A surface that mixes charged and nonpolar side chains sets a binder a chemical problem: covering the nonpolar patches is favorable, but any charge stripped of water along the way needs a new partner. The site considered here, on a DNA-binding MarR family transcriptional regulator from Actinomycetes, is such a surface, with leucines and alanines lying among arginines and many acidic residues. The binder was a nanobody of 116 residues. All the structures were modeled, and every effect on binding is a prediction rather than a measurement.

Target sequence: MQDDPAAGPAAELSVLLGPLRRKVLRRSRELAGLPDLPEAQVELLRLLAERGPLTPSQLAATLRLARSTISNLLRTTGAAGLTERAPGGGDLRVVSVSATAAALTLLARYDRASATTVASAAARLSAEERASLPALVAVVGRLLEVLDAEDGSRGEDDRAPGPMSDLGRRTR

Starting nanobody: QLQLVESGGGLVQAGGSMRLSCAASGAIYGYAMGWHRQAPGKQRELVAAIFIVLPRYDDSVKGRFTISRDNTKNTVYLQMNSLKVEDTAVYYCARSKYFDRDEPYWGQGTQVTVSS

Modelled complex:
Amino acid sequence: MQDDPAAGPAAELSVLLGPLRRKVLRRSRELAGLPDLPEAQVELLRLLAERGPLTPSQLAATLRLARSTISNLLRTTGAAGLTERAPGGGDLRVVSVSATAAALTLLARYDRASATTVASAAARLSAEERASLPALVAVVGRLLEVLDAEDGSRGEDDRAPGPMSDLGRRTR
Amino acid sequence: QLQLVESGGGLVQAGGSMRLSCAASGAIYGYAMGWHRQAPGKQRELVAAIFIVLPRYDDSVKGRFTISRDNTKNTVYLQMNSLKVEDTAVYYCARSKYFDRDEPYWGQGTQVTVSS
């Protein structure tokens, strides 16, 4: 038995994440009439929305999918008006892909439906349980930050150096 | 190298309105965006923030200020109504990945001066 008081709650959290995500997604799609996009397409669109424009090679490497799979995803999402060709960022005349305004609008609808779904469920919680949500969100955010650092996939433009080895953190 | 450029500041009479804009040189989707302000002799303080859909406001500006974002233009806005002399400050746009957990990227700031 470990003496770490976080080990038990961490194990329970890990088991709960999948079911929570699935229930929120299902309810959100039903209530908001969202298209039932395959998860691979949604992941592609979110990556492009966050880090685009990207080349097919960059997409394949980041999503860990075969180039042929990326080509099919781009064809399908392109036909749907959700992705488009864009000029290369490095002026190398390579084909880069961006998420379209339609895709960003669709992702915003998706995110809003999810937030509404969770807010509706949270309204049926006790006042004490609702009061715990800000702390929960903070901890989940920290876990994501830690997991991003271990992946080495954090963007260099959005990361400060490690806090424990450095001068104090200040507002600047 | 992300750059955030604030605009829209200036001089306004108390009771007036002003809209600030923050244009980002890169994507803002998936990031928390915020407005902070620093009055003379004071520390920088959070005014408003938005991650996905839910805005958060300092109590001193609730009901008067509205934060919004346009991910297609990589721009964040702060609509400021019913301005008070106490709102006088340099306003900074900020982008962070996980709410206020990491060191944000800061803009250069835009001066807002509210005269009585």

Residues are numbered sequentially along each chain, not by an antibody scheme. Each mutant was made from, and compared with, the working design, meaning the best sequence up to that point.

## Mutant 1: Arg101→Phe

With Arg101→Phe in place in the binder's CDR3 loop, predicted binding fell. The substitution exchanged a flexible cation for an aromatic ring. Neither the starting design nor the mutant could be placed reliably on the target, so no contact explained the loss.

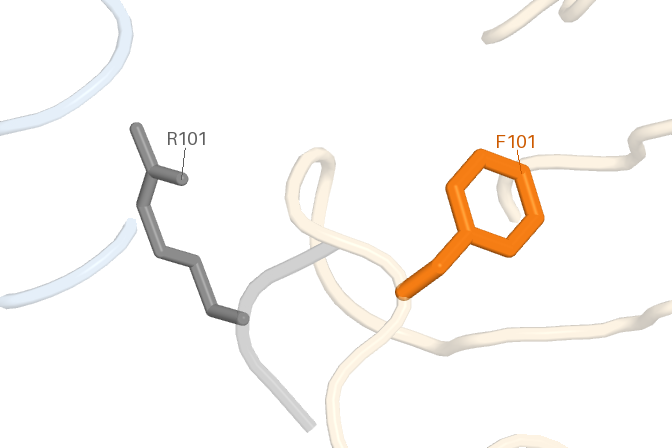
Arg101→Phe, with the old binder laid onto the new pose, the old side chain gray and the new orange; target residues, blue elsewhere, are too distant to be drawn. These views use one predicted model apiece and draw its polar contacts as dashes; the text follows the consensus of the predictions, so the two can differ.

## Mutant 2: Tyr105→Arg

The Tyr105→Arg mutant was expected to bind about as well as the working design. Its placement was uncertain with either side chain at this CDR3 position, and Tyr105 was retained.

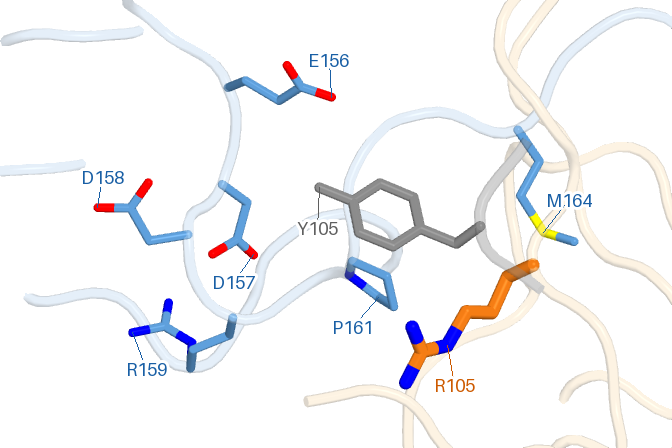
Tyr105→Arg, with target Glu156, Asp157, Asp158, Arg159, Pro161 and Met164.

## Mutant 3: Tyr29→Asp

When the binder acquired Tyr29→Asp in CDR1, the complex was predicted to be less stable. A short carboxylate replaced a large phenol, but the models were too uncertain to show what either touched.

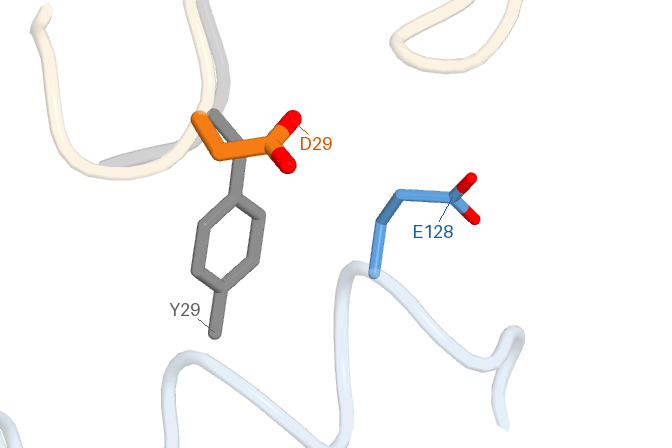
Tyr29→Asp and target Glu128, with the old binder laid onto the new pose.

## Mutant 4: Tyr29→Glu

Tyr29→Glu weakened predicted binding. Again there was no dependable geometry to interpret, although lengthening the acid by one methylene evidently did not make it a substitute for tyrosine.

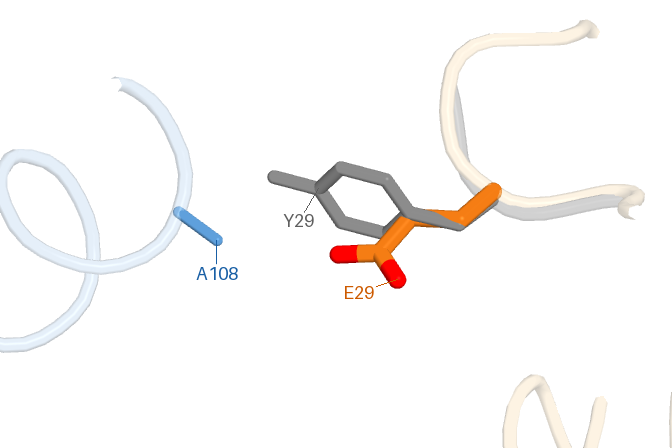
Tyr29→Glu and target Ala108, with the old binder laid onto the new pose.

## Mutant 5: Tyr29→Trp

For Tyr29→Trp, the prediction was a probable loss of affinity. The binding mode remained unresolved, but the result suggested that an aromatic ring alone was not enough here. The starting sequence remained the working design.

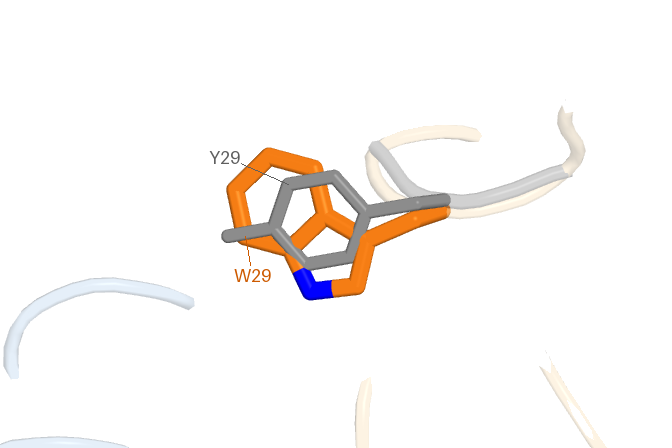
Tyr29→Trp, with the old binder laid onto the new pose and no target residue near enough to draw.

## Mutant 6: Leu54→Val

With Leu54→Val in CDR2, predicted binding rose, and the substitution was carried forward. For the first time the nanobody took up a well-defined position, in which Val54 just grazed target Ala115. So slight a contact could hardly explain the gain; more plausibly, the shorter side chain let the loop settle against the target helix.

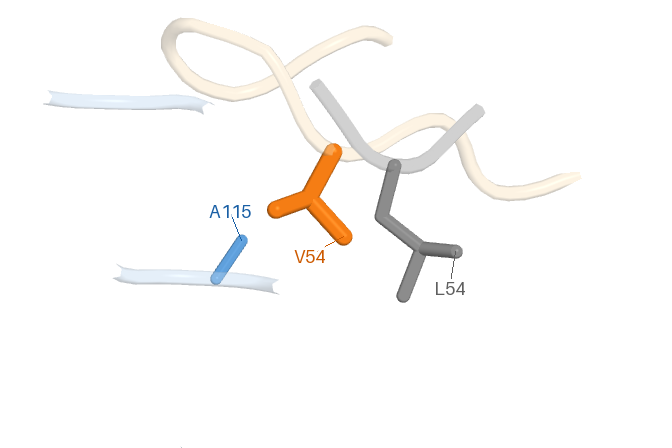
Leu54→Val, with target Ala115.

## Mutant 7: Tyr29→Val

The Tyr29→Val mutant was expected to bind far less avidly than the working design. Binder Tyr29 had formed hydrogen bonds to target Arg46 and Asp111 while lying against Arg46, Ala49, Glu50 and Leu107. With valine, the binder no longer had a reliable placement. Tyrosine combines a broad ring with a hydroxyl at its tip, and the lack of that combination may explain why all four replacements fared worse.

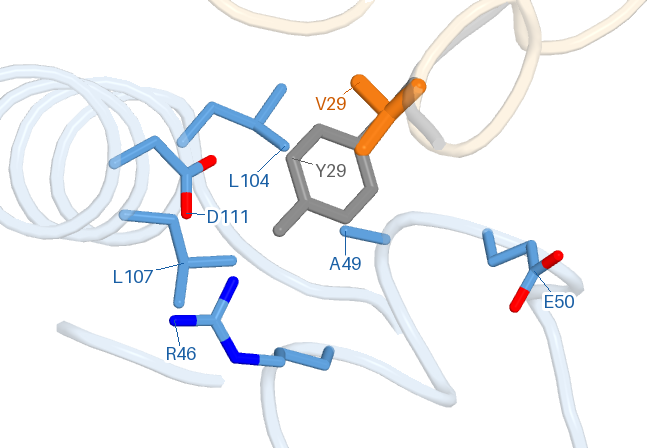
Tyr29→Val laid onto the earlier design's pose, among target Arg46, Ala49, Glu50, Leu104, Leu107 and Asp111.

## Mutant 8: Ile52→Lys

Once the binder acquired Ile52→Lys in CDR2, the modeled complex was more stable, and the lysine was kept. Both side chains rested against target Asp111, whose negative charge may have favored lysine. However, Lys52 also came close to the positive target Arg46, and as the binder shifted, its Lys97 lost a salt bridge to target Glu50. The contacts therefore explained the net gain only in part.

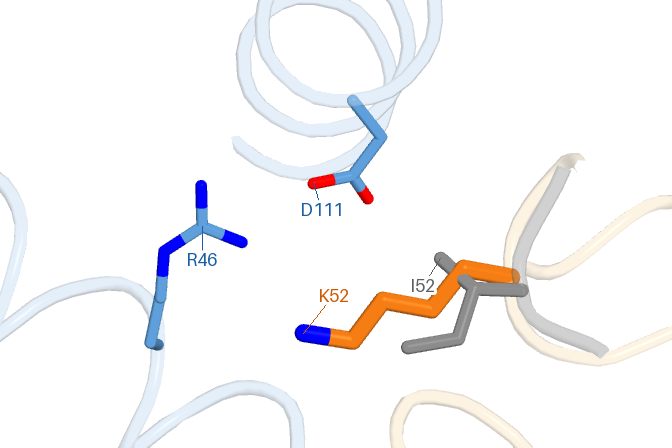
Ile52→Lys, with target Arg46 and Asp111.

## Mutant 9: Gly30→Phe

Gly30→Phe greatly weakened predicted binding. Gly30, in CDR1, had only brushed target Glu50, yet the mutant could not be positioned with confidence. Glycine fits tight spaces and permits backbone angles that other residues resist, and either property could have mattered beside binder Tyr29.

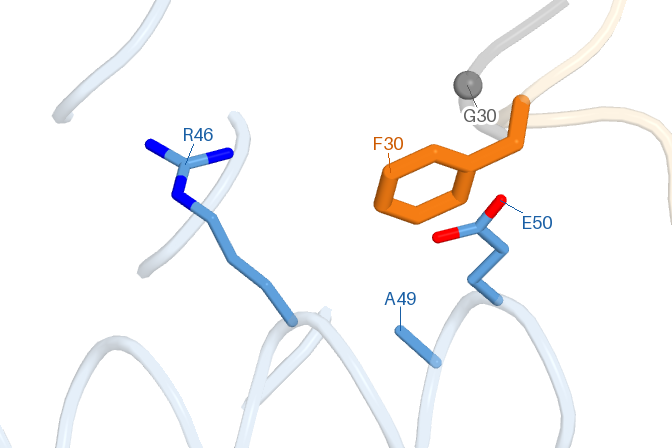
Gly30→Phe, with target Arg46, Ala49 and Glu50.

## Mutant 10: Arg101→Gln

Arg101→Gln probably made no real difference to computed affinity and was not adopted. The binder moved, but glutamine lay against target Glu145 as arginine had. The positive charge apparently contributed little, despite its acidic neighbor.

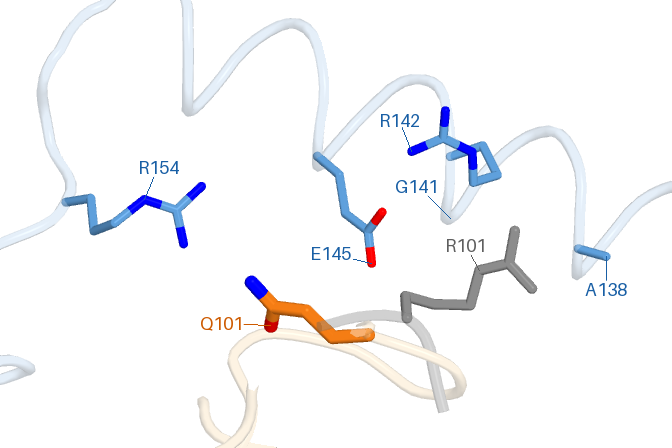
Arg101→Gln, with target Ala138, Gly141, Arg142, Glu145 and Arg154.

## Mutant 11: Arg101→Ser and Pro104→Arg

With Arg101→Ser and Pro104→Arg together in CDR3, predicted binding rose, and both entered the working design. Ser101 formed a hydrogen bond to target Glu145, where arginine had merely made contact. Pro104 had lacked a steady partner, whereas Arg104 skimmed target Ser165, Arg170, Thr171 and Arg172.

The binder also shifted, bringing its Asp100 against target Ala138 while drawing its Tyr29 off target Glu50 and its Thr72 off target Leu104. Because the substitutions arrived together, neither could be credited alone.

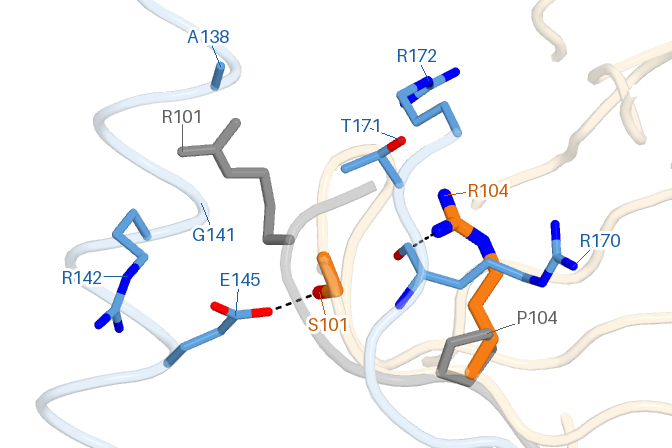
Arg101→Ser and Pro104→Arg, with target Ala138, Gly141, Arg142, Glu145, Arg170, Thr171 and Arg172.

## Mutant 12: Tyr98→Ser

The Tyr98→Ser mutant was expected to bind less avidly than the working design. In CDR3, Tyr98 had covered target Leu144 and Glu145 and made a hydrogen bond to Asp148. Serine bonded to Glu145 instead, and in the shifted complex binder Tyr29, Thr72 and Lys97 met target Glu50, Leu104 and Glu145, respectively. These additions apparently did not repay the loss of the ring and its reach.

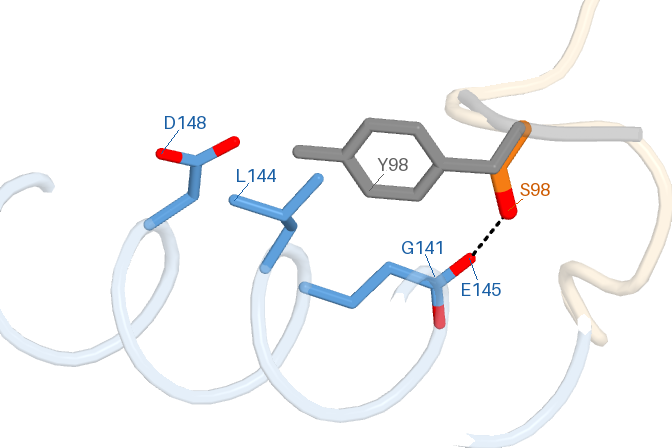
Tyr98→Ser, with target Gly141, Leu144, Glu145 and Asp148.

## Mutant 13: Glu103→Pro

When the binder acquired Glu103→Pro, the complex was predicted to be more stable, and this mutant became the working design. Glu103 had made only glancing contact with target Arg170, and proline had no consistent partner. The binder moved, and its Tyr29 lost contact with target Ala49. None of this accounted for the gain. Proline may have stiffened CDR3 in a useful shape, or removing a carboxylate may have eased repulsion from an acidic site.

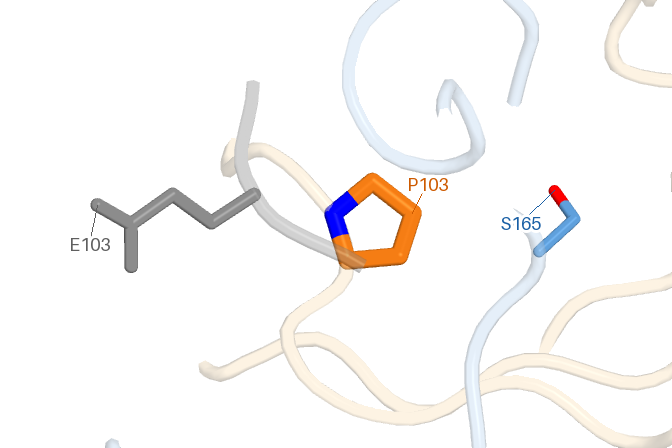
Glu103→Pro, with target Ser165.

## Mutant 14: Tyr31→Lys

Tyr31→Lys had essentially no effect on predicted binding. This CDR1 position traded contact with target Glu50 for a salt bridge to Asp157. As the complex rearranged, binder Tyr98 reached target Gly141, and binder Arg104 bonded to the Asp157 backbone. The cost of dehydrating the charges may have offset these new interactions. Tyr31 stayed.

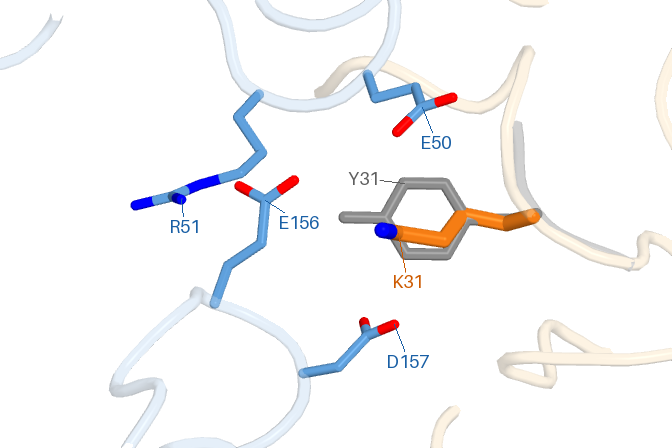
Tyr31→Lys, with target Glu50, Arg51, Glu156 and Asp157.

## Mutant 15: Val54→Tyr

For Val54→Tyr, the prediction was a large loss of affinity. Tyrosine, like valine, made only marginal contact with target Ala115, so the contacts offered no explanation. Since valine outperformed both leucine and tyrosine, a reasonable inference was that this position tolerated bulk poorly.

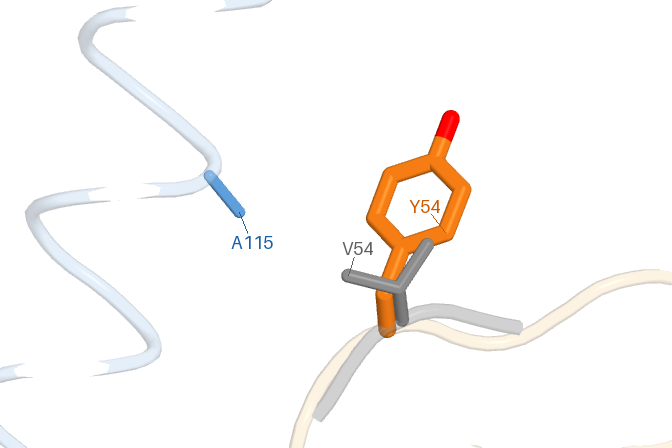
Val54→Tyr, with target Ala115.

## Mutant 16: Arg104→Gln

With Arg104→Gln in place, predicted binding stayed about level, and arginine was retained. Arg104 had rested against target Asp158, while glutamine found no lasting partner in the shifted complex. Arginine thus seemed dispensable here, although the earlier double substitution could still have owed its gain to adding Ser101, removing Pro104, or both.

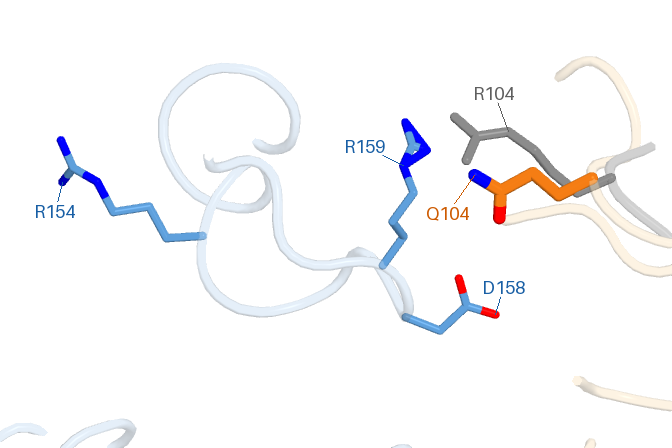
Arg104→Gln, with target Arg154, Asp158 and Arg159.

## Mutant 17: Tyr98→Leu

The Tyr98→Leu mutant was expected to bind less avidly than the working design. Leucine kept the contact with target Leu144 and added Gly141, but gave up Glu145 and Asp148, including the hydrogen bond. Elsewhere, binder Tyr29 gained interactions with target Arg46 and Ala49, as did binder Thr72 with Leu104, while binder Val53 and Asp100 parted from target Ala108 and Ala138, respectively. Taken with the serine mutant, this suggested that position 98 needed both nonpolar surface and a far-reaching hydroxyl.

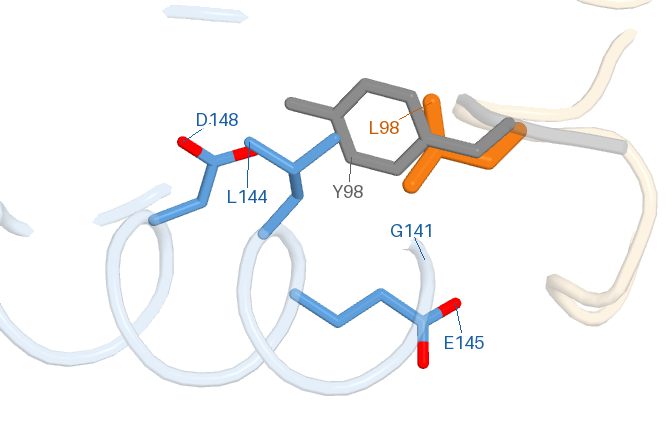
Tyr98→Leu, with target Gly141, Leu144, Glu145 and Asp148.

## Mutant 18: Ala27→Ser

When the binder acquired Ala27→Ser in CDR1, the modeled complex was about as stable as before. Alanine had scarcely reached target Ala49 and Glu50, whereas serine hydrogen-bonded to the backbone of both and leaned on Glu50. Binder Tyr29 gained contact with the same pair, but exchanged its hydrogen bond to target Asp111 for one to Arg46. The changes appeared to cancel, and Ala27 was kept.

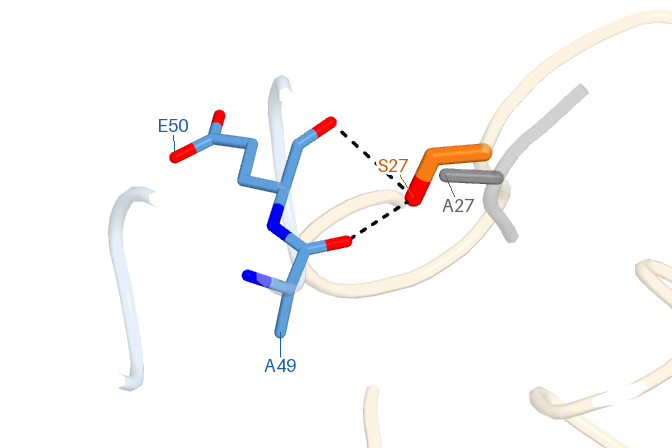
Ala27→Ser, with target Ala49 and Glu50.

## The final design and what the target favors

The best design overall was mutant 13, which carried Ile52→Lys, Leu54→Val, Arg101→Ser, Glu103→Pro and Pro104→Arg. It was predicted to bind far better than the starting nanobody, through a confidently modeled interface.

Final sequence: QLQLVESGGGLVQAGGSMRLSCAASGAIYGYAMGWHRQAPGKQRELVAAIFKVVPRYDDSVKGRFTISRDNTKNTVYLQMNSLKVEDTAVYYCARSKYFDSDPRYWGQGTQVTVSS

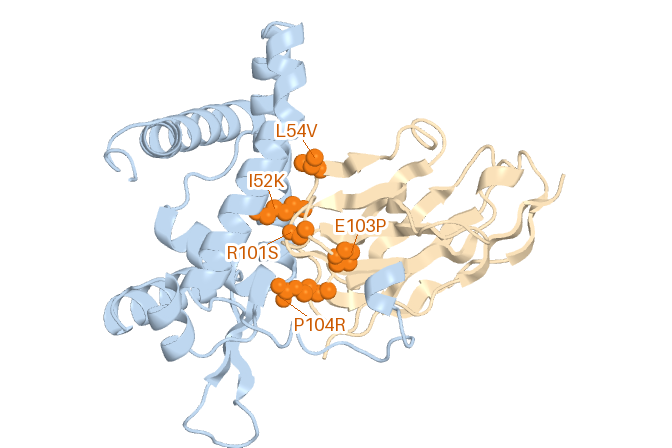
The final complex, with the target pale blue, the binder pale orange and the side chains that differ from the start as orange spheres.

The predictions favor an interface carried by two binder tyrosines, each offering a hydroxyl to a target carboxylate: Tyr29 to Asp111, and Tyr98 to Asp148 while also covering Leu144 and Glu145. Around them in the final model, binder Val53 lay against target Ala108, Asp111 and Arg112, and binder Tyr105 bonded to the backbone of target Asp157. Target Glu50 met binder Tyr31 and once more formed a salt bridge with binder Lys97.

In the supporting binder positions, the predictions favor glycine at 30, a compact valine at 54, lysine at 52 beside target Asp111, and proline at 103. Serine at 101, bonded to target Glu145, is favored together with arginine at 104, although glutamine served about as well at 104.

They argue against replacing Tyr29 or Tyr98, and against large aromatic side chains at 30 or 54, where even residues that scarcely met the target proved sensitive. Extra polar contacts from positions 27 and 31 brought no clear predicted benefit, so a new hydrogen bond or salt bridge at this site has to be weighed against whatever it displaces.